Designing a minibinder against malonate decarboxylase acyl carrier protein

The binder covers a surface of helices and loops on the malonate decarboxylase acyl carrier protein of Bradyrhizobium diazoefficiens. Nonpolar side chains, including phenylalanine, valine, proline and leucine, lie there among charged aspartates, arginines and a glutamate.

Target sequence: MEDLSFRHPVRARADGARRSAIVGIVASGNLEVLVERVLPDAECAIDIKTAAVGFGEVWRAVIGDFVERYSPGGLKFSINDGGARPDTVSLRLAQAVRSIAENGQ

The starting binder has 76 residues and meets this surface mainly through its second and third helices.

Starting sequence: GVDYKKLIKKLDEVLEELKKSPSYKAKIMIEWTEDMIKILDEKEKGESESSDEENENFFRFVRWFIKNYKKVLANQ

This is the structural model for those sequences.
Amino acid sequence: MEDLSFRHPVRARADGARRSAIVGIVASGNLEVLVERVLPDAECAIDIKTAAVGFGEVWRAVIGDFVERYSPGGLKFSINDGGARPDTVSLRLAQAVRSIAENGQ
Amino acid sequence: GVDYKKLIKKLDEVLEELKKSPSYKAKIMIEWTEDMIKILDEKEKGESESSDEENENFFRFVRWFIKNYKKVLANQ
């Protein structure tokens, strides 16, 4: 098990009114993402617990690409990963952004 | 469009190189590579029902991985 953390500046608050969301599937890697609207608008954070040790460079690339494409301002992501293929990680993060963007109370 | 045969050929070369390594990381990377080859074959045959977003994430990673796998394998 390896713990990784990434912090990035972003331009603006991510859309939506929801305070949190959880996305995940039973598919390979047991990949679960919790997203929470708990940070200042101009930053985001991604914390990862992964069963696949030694892939920090892959995570840095995947997370950097995700942040560049989605600008998830104000959001903290907490990832539990059982060794998912990195394009699956990218998709799950995108799903988390869409889930928290839904209007709710 | 996408040249599926070219990507599959490049991933086959990656797979053969990874199989030379006994490491834990190589085993995981082999699994990723085998999965990606299978997915590319399904897409070439028109048997894939992936969204545009799924495809974008997939192809971006495939291309990145082909370019960077040696560096990933070397990092401990």

All structures and all gains or losses in binding described here come from computation, and none has been checked by experiment. Each mutant is made from, and compared with, the parent, meaning the best design so far. Mutations are always in the binder, and target residues are marked as such.

1. Q: On helix 3, Glu53 hydrogen-bonds to target Tyr70 and forms a salt bridge with target Arg98, while Phe58 grazes target Arg85 and Asp87. What do p.Glu53Tyr and p.Phe58Trp do? A: Predicted binding is greatly reduced, and the parent stays. Tyr53 still bonds to target Tyr70, and Trp58 bonds to target Asp87, but the salt bridge is gone. Its loss, or the added bulk, may outweigh the new contacts.

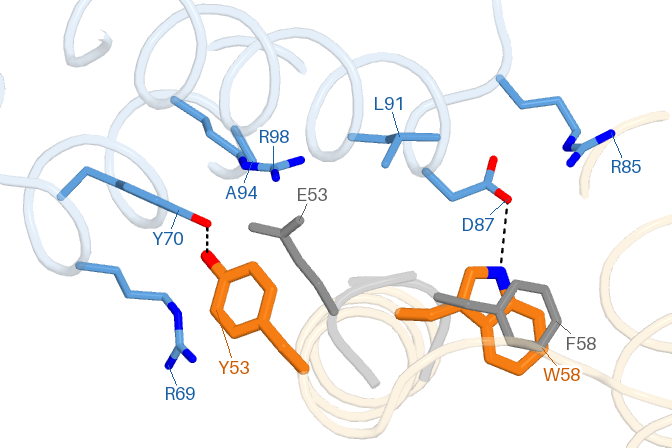
The mutations p.Glu53Tyr and p.Phe58Trp, with old side chains in gray, new ones in orange, and target residues including Tyr70, Asp87 and Arg98 in blue. Only one of the repeated predictions is pictured each time, with dashes for its possible hydrogen bonds; the discussion ignores those that don't recur across predictions.

2. Q: Tyr24 on helix 2 hydrogen-bonds to the target backbone at Ala51 and Val53. Asn57 on helix 3 bonds to target Arg69 and touches target Ser90. How do p.Tyr24Glu and p.Asn57Pro fare? A: This mutant is expected to be a weaker binder. Glu24 finds no lasting partner, Pro57 rests on target Ser90 and Leu91, and binder Glu53 loses its polar links. Proline lacks a backbone amide hydrogen and probably disturbs the helix.

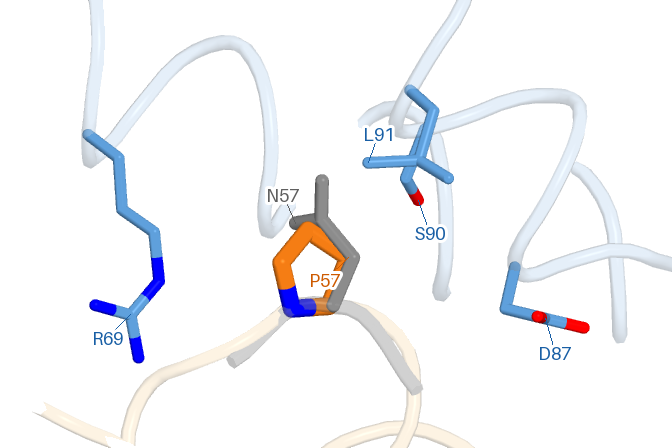
The mutation p.Asn57Pro beside target Arg69, Ser90 and Leu91.

3. Q: Along helix 3, Asn57 meets target Arg69 and Ser90, Phe61 covers target Pro86 and Asp87, and Trp64 lies on target Val58 and Ala61. What follows from p.Asn57Val, p.Phe61Ala and p.Trp64Tyr? A: Together they are predicted to weaken binding. Val57 touches target Ser90 and Leu91, the new alanine keeps the phenylalanine's partners, and Tyr64 misses target Val58. Shrinking two aromatic side chains at once may bury too little surface.

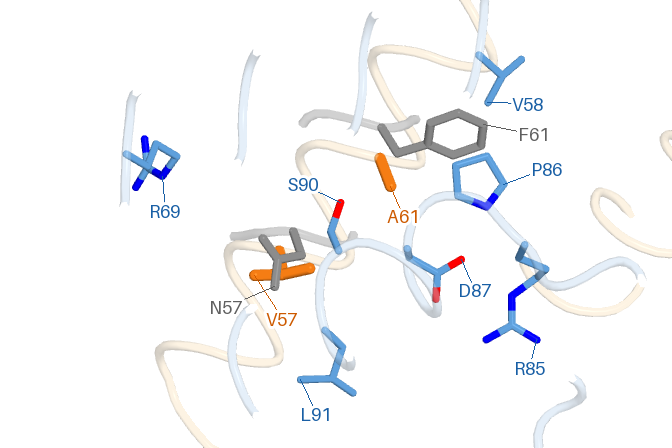
The mutations p.Asn57Val and p.Phe61Ala near target Pro86, Asp87, Ser90 and Leu91.

4. Q: Glu54 on helix 3 touches target Leu91, Phe61 sits on target Pro86 and Asp87, and Asn75 in the terminal loop hydrogen-bonds to target Glu57. What about p.Glu54Val, p.Phe61Tyr and p.Asn75Tyr? A: Predicted binding is essentially unchanged, so the parent stays. Val54 and Tyr75 keep the old partners, while Tyr61 adds target Val62 and Ser90 and a hydrogen bond to target Asp65. Hydrogen bonds lost by binder Tyr24 and Glu53 may offset those gains.

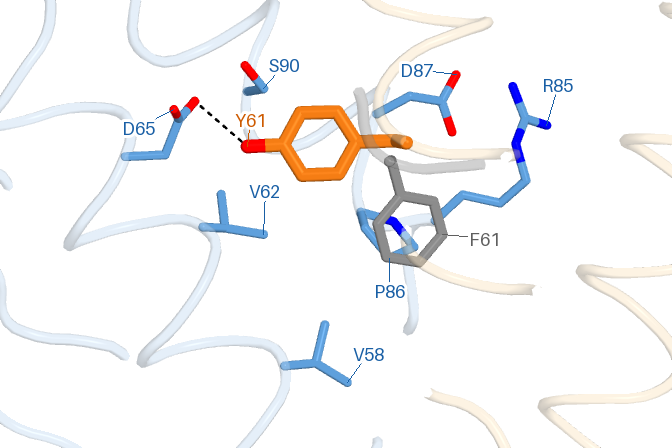
The mutation p.Phe61Tyr among target Val62, Asp65, Pro86 and Ser90.

5. Q: Tyr24 holds the target backbone at Ala51 and Val53, Glu54 touches target Leu91, and Phe61 covers target Pro86 and Asp87. What happens with p.Tyr24Glu, p.Glu54Arg and p.Phe61Tyr? A: Predicted binding is slightly improved, and all three mutations enter the parent. Glu24 makes no stable contact, Arg54 stays on target Leu91, and Tyr61 again adds target Val62, Asp65 and Ser90. Binder Asn57 now hydrogen-bonds to target Ser90 and the backbone of target Asp87. The tyrosine's reach may help, although it brought no net gain in the previous combination.

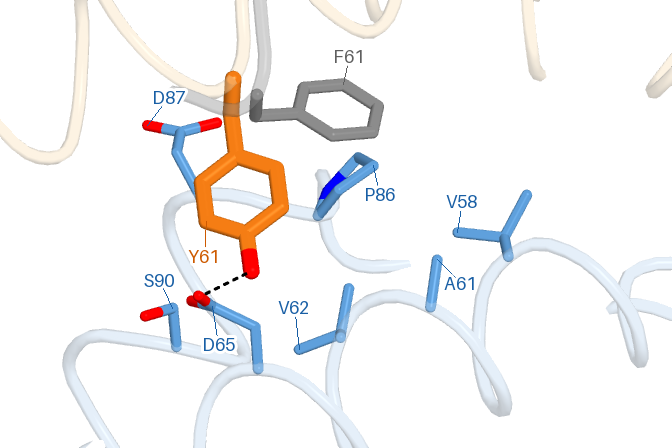
The mutation p.Phe61Tyr with target Val62, Asp65, Asp87 and Ser90.

6. Q: Asn57 bonds to target Asp87 and Ser90, and Lys71, late in helix 3, forms a salt bridge with target Glu57. What is the effect of p.Asn57Ile and p.Lys71Arg? A: The pair is predicted to weaken binding. Arg71 preserves the salt bridge, whereas Ile57 lies against target Asp87, Ser90 and Leu91 without hydrogen bonds. Binder Trp32 and Met36 lose contacts with the target loop from Gly83 to Arg85, suggesting that isoleucine shifts how the binder sits.

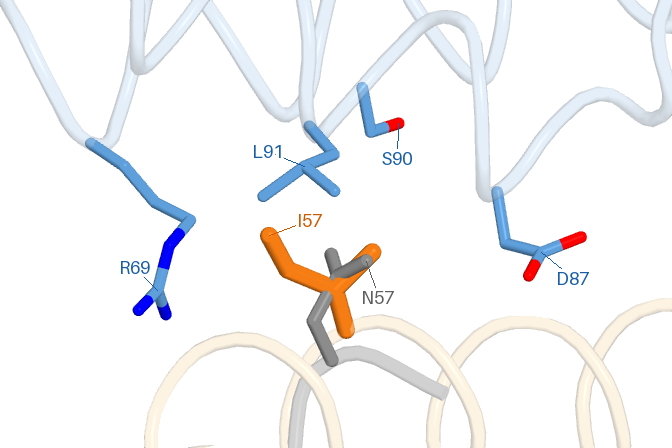
The mutation p.Asn57Ile facing target Asp87, Ser90 and Leu91.

7. Q: Arg54 rests on target Leu91, and Trp64 on target Val58 and Ala61. What do p.Arg54Glu and p.Trp64Tyr change? A: Predicted binding stays about level, and neither is kept. Glu54 still touches target Leu91, while Tyr64 retains only target Ala61. Unless the effects cancel, both the charge reversal and the smaller ring seem tolerable.

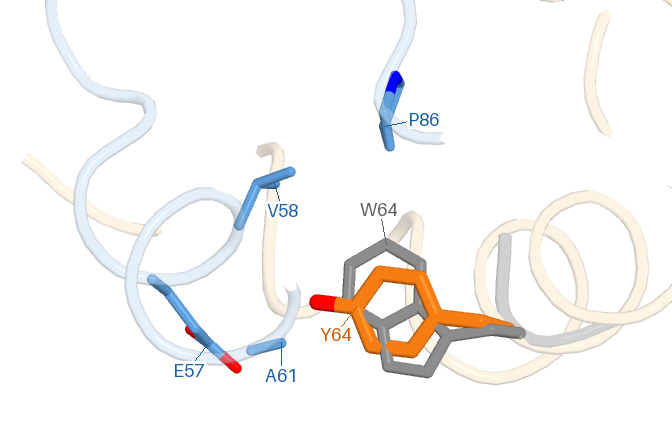
The mutation p.Trp64Tyr near target Val58, Ala61 and Pro86.

8. Q: Arg54 contacts target Leu91, and the binder's last residue, Gln76, only brushes target Gly54. How do p.Arg54Val and p.Gln76Leu compare? A: This mutant is expected to bind about as well as the parent, which stays. Val54 keeps the leucine contact, and Leu76 just skims target Val53 and Gly54. Probably neither buries much additional surface.

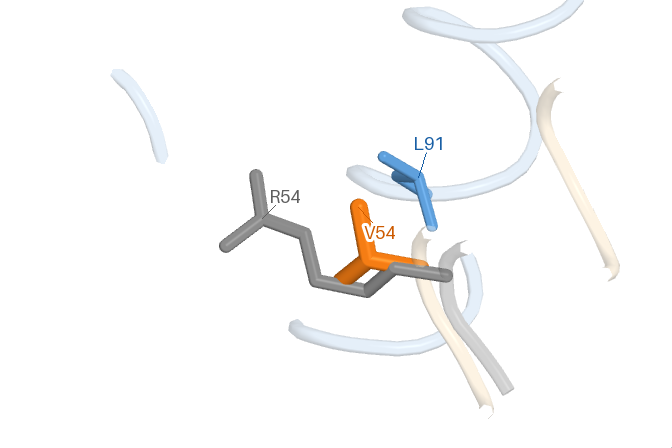
The mutation p.Arg54Val next to target Leu91.

9. Q: Trp32 on helix 2 nestles against target Phe55, Ala84, Arg85 and Pro86 and hydrogen-bonds to the backbone of target Gly83. Arg54 touches target Leu91. What comes of p.Trp32Tyr and p.Arg54Tyr? A: Predicted binding is sharply reduced. The mutant cannot be placed reliably on the target, so its contacts are unknown. Losing the broad indole ring and its hydrogen bond is a plausible cause, though Tyr54 may contribute.

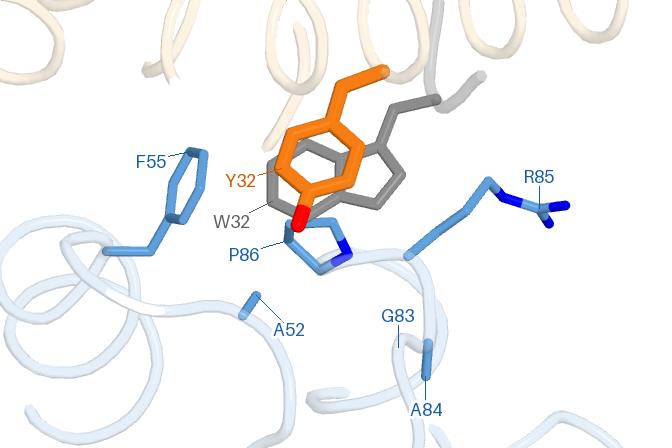
The mutation p.Trp32Tyr with target Phe55, Gly83, Arg85 and Pro86.

10. Q: Asn57 hydrogen-bonds to target Asp87 and Ser90, while Asn75 only grazes target Gly54 and Glu57 in this parent. What do p.Asn57Phe and p.Asn75Thr yield? A: A weaker binder is expected. Phe57 spreads over target Asp87, Ser90, Leu91 and Ala94, and Thr75 touches target Glu57. The ring may be too bulky here, since binder Tyr61 loses its bond to target Asp65 and helix 2 loses contacts too.

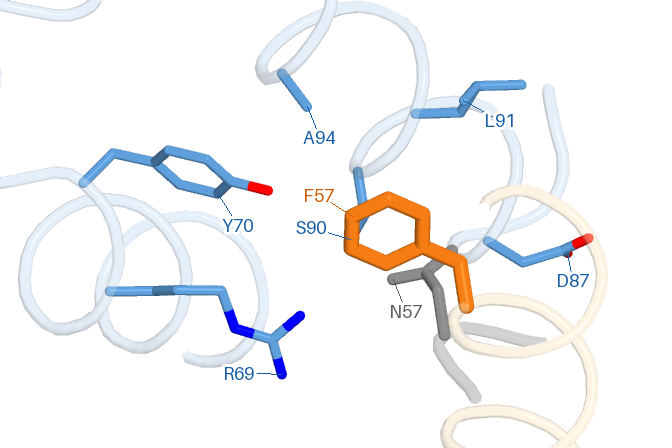
The mutation p.Asn57Phe against target Asp87, Ser90, Leu91 and Ala94.

11. Q: Near the end of helix 3, Lys71 pairs with target Glu57, and Val72 lies on target Phe55 and Val58. What results from p.Lys71Arg and p.Val72Ile? A: They are predicted to strengthen binding, and both join the parent. Each new residue keeps the old partners, and binder Trp64 gains target Pro86. Isoleucine's extra carbon may fill the nonpolar patch more fully, but neither mutation is tested alone.

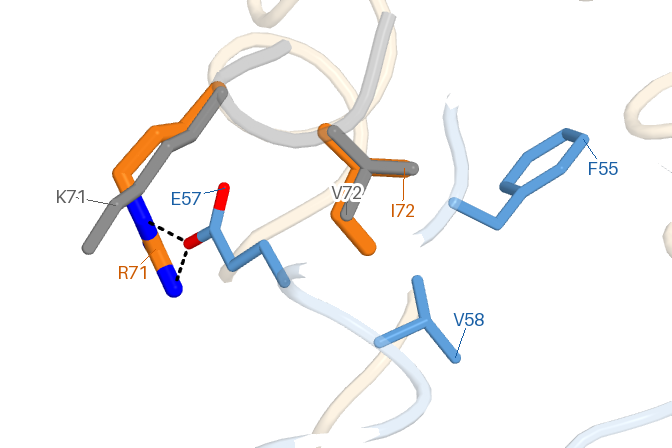
The mutations p.Val72Ile and p.Lys71Arg beside target Phe55, Glu57 and Val58.

12. Q: Lys9 on helix 1 has no regular target partner, Asn57 bonds to target Asp87 and Ser90, and Tyr61 meets target Val62, Asp65, Pro86, Asp87 and Ser90. What about p.Lys9Arg, p.Asn57Val and p.Tyr61Ala? A: Predicted binding is roughly unchanged, and the parent is retained. Arg9 remains unengaged, Val57 touches target Asp87 and Leu91, and binder Ala61 keeps only target Asp87. The contacts do not explain why so much loss costs so little.

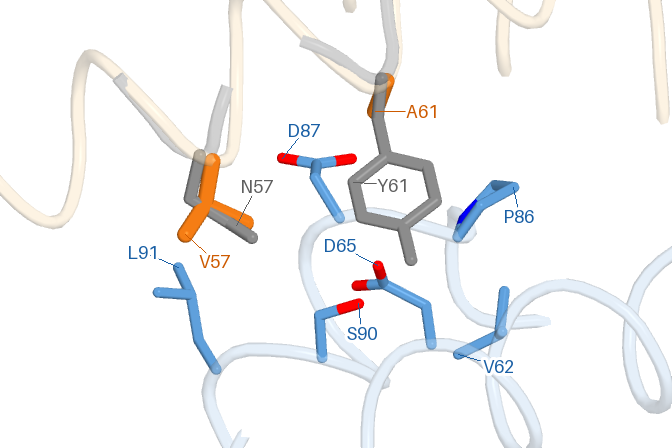
The mutations p.Tyr61Ala and p.Asn57Val with target Val62, Asp65, Asp87 and Leu91.

13. Q: Met36 on helix 2 leans on target Arg85, and Glu53 forms a salt bridge with target Arg98. How do p.Met36Glu and p.Glu53Trp fare? A: Predicted binding is reduced. Glu36 hardly reaches target Arg85 despite their opposite charges. Trp53 bonds to target Tyr70 and covers target Leu91 and Ala94, while binder Asn57 and Tyr61 lose hydrogen bonds. The new packing probably cannot repay these losses and the missing salt bridge.

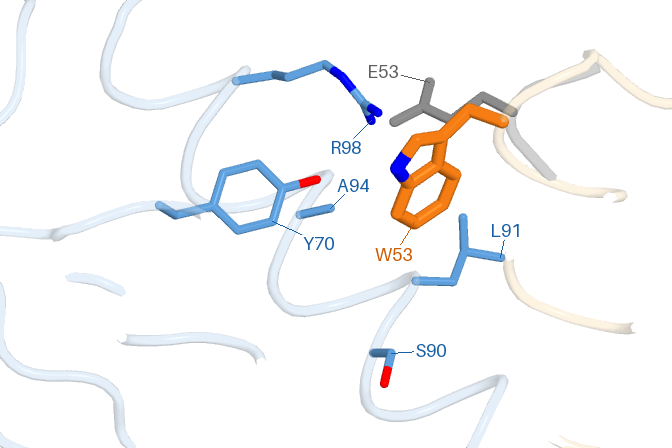
The mutation p.Glu53Trp near target Tyr70, Leu91, Ala94 and Arg98.

14. Q: Asn57 bonds to target Asp87 and Ser90 and touches target Leu91, while Asn75 hydrogen-bonds to target Glu57. What do p.Asn57Val and p.Asn75Ser do? A: The mutant is expected to be a slightly stronger binder and becomes the parent. Val57 sits against target Asp87 and Leu91, and Ser75 against target Glu57, both without hydrogen bonds. A compact nonpolar residue may be cheaper to bury beside the leucine than an amide, though serine could share the credit.

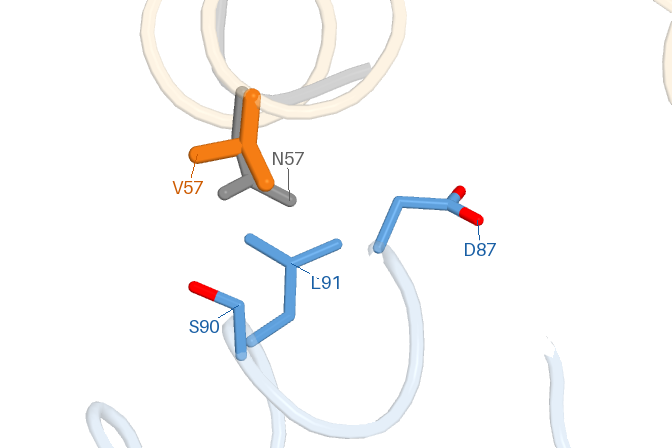
The mutation p.Asn57Val facing target Asp87, Ser90 and Leu91.

15. Q: Met29 on helix 2 contacts target Phe55, and Trp64 spans target Val58, Ala61 and Pro86. What follows from p.Met29Tyr and p.Trp64Met? A: They are predicted to weaken binding greatly, and no dependable bound arrangement emerges. A rigid ring might crowd target Phe55, or methionine might cover too little of the patch beneath position 64; the two effects cannot be separated.

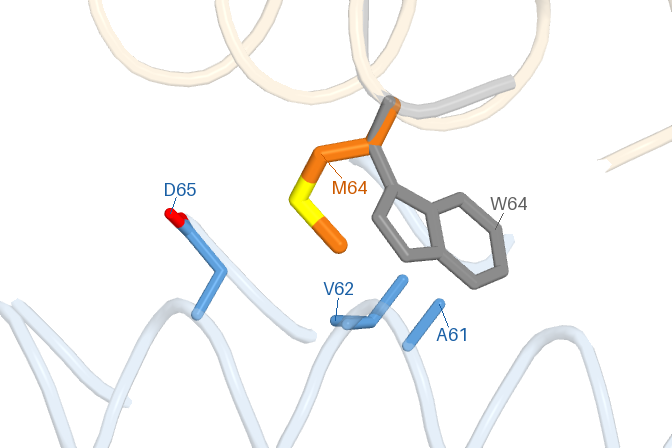
The mutation p.Trp64Met, with the old binder laid onto the new pose, near target Ala61, Val62 and Asp65.

16. Q: Arg54 touches target Leu91, and Tyr61 covers target Val62, Pro86, Asp87 and Ser90. What is the effect of p.Arg54Met and p.Tyr61His? A: Predicted binding is reduced. Met54 keeps the leucine contact, but His61 reaches only target Pro86 and Asp87, and binder Trp32, Met36 and Trp64 all lose some packing. Because alanine was tolerated at position 61 in mutant 12, histidine's polarity may matter more than its size.

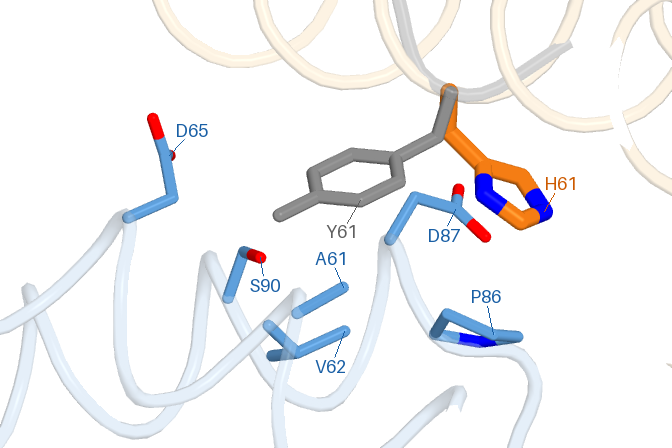
The mutation p.Tyr61His among target Val62, Pro86, Asp87 and Ser90.

17. Q: Ile28 on helix 2 rests on target Ala52 and Phe55, and Val57 on target Asp87 and Leu91. What happens with p.Ile28Val and p.Val57Leu? A: The result is expected to be a weaker binder, so the parent stays. Val28 keeps the same partners, Leu57 trades target Asp87 for target Ser90, and binder Tyr61 and Trp64 lose some packing. The longer leucine may nudge helix 3 aside, and the shorter valine may cover target Phe55 less well.

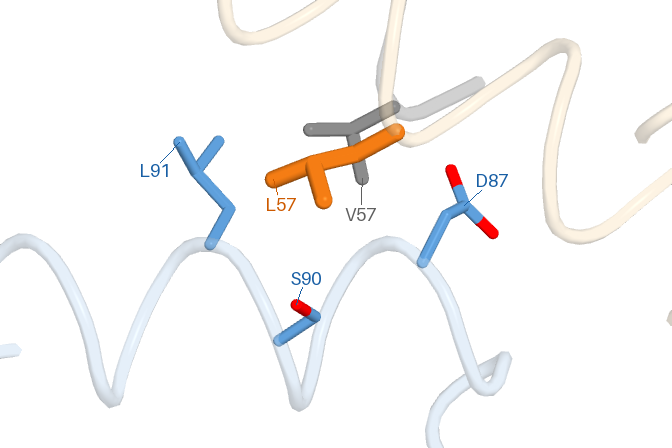
The mutation p.Val57Leu beside target Asp87, Ser90 and Leu91.

The best design overall is mutant 14, which carries p.Tyr24Glu, p.Glu54Arg, p.Asn57Val, p.Phe61Tyr, p.Lys71Arg, p.Val72Ile and p.Asn75Ser. Its predicted binding is greatly improved over the start, and its interface is modelled with confidence.

Final sequence: GVDYKKLIKKLDEVLEELKKSPSEKAKIMIEWTEDMIKILDEKEKGESESSDERNEVFFRYVRWFIKNYKRILASQ

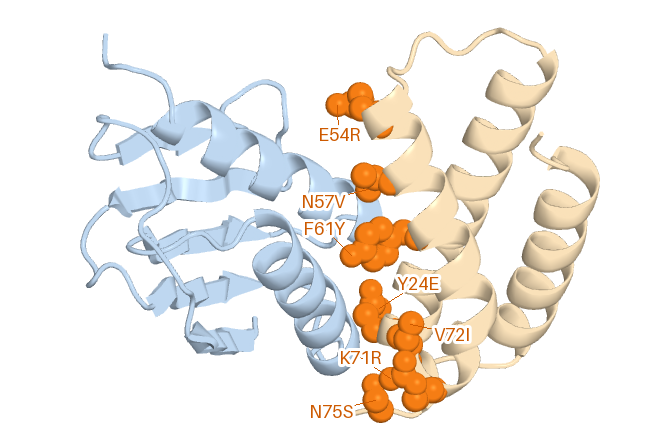
The whole final complex, with the target in pale blue, the binder in pale orange, and side chains that differ from the start as orange spheres.

The predictions favor a binder that surrounds target Phe55 with nonpolar side chains, here Ile28, Met29, Trp32 and Ile72, with Trp32 also holding the target stretch from Gly83 to Pro86. On helix 3 they favor an aromatic residue at position 64, a compact valine at 57 and tyrosine at 61, although alanine at 61 is tolerated in one combination and the tyrosine's bond to target Asp65 is absent from the final model. Around this core, binder Glu53, Arg60 and Arg71 pair with target Arg98, Asp65 and Glu57, respectively. Binder position 54 appears to accept arginine, glutamate or valine, and position 24 need not touch the target.

The predictions disfavor proline or residues larger than valine and asparagine at binder position 57, aromatic replacements for Glu53, and histidine at 61. They also argue for caution in replacing binder Trp32 or Met29, or removing the ring at 64. Each of these lessons is inferred from mutations made in combination.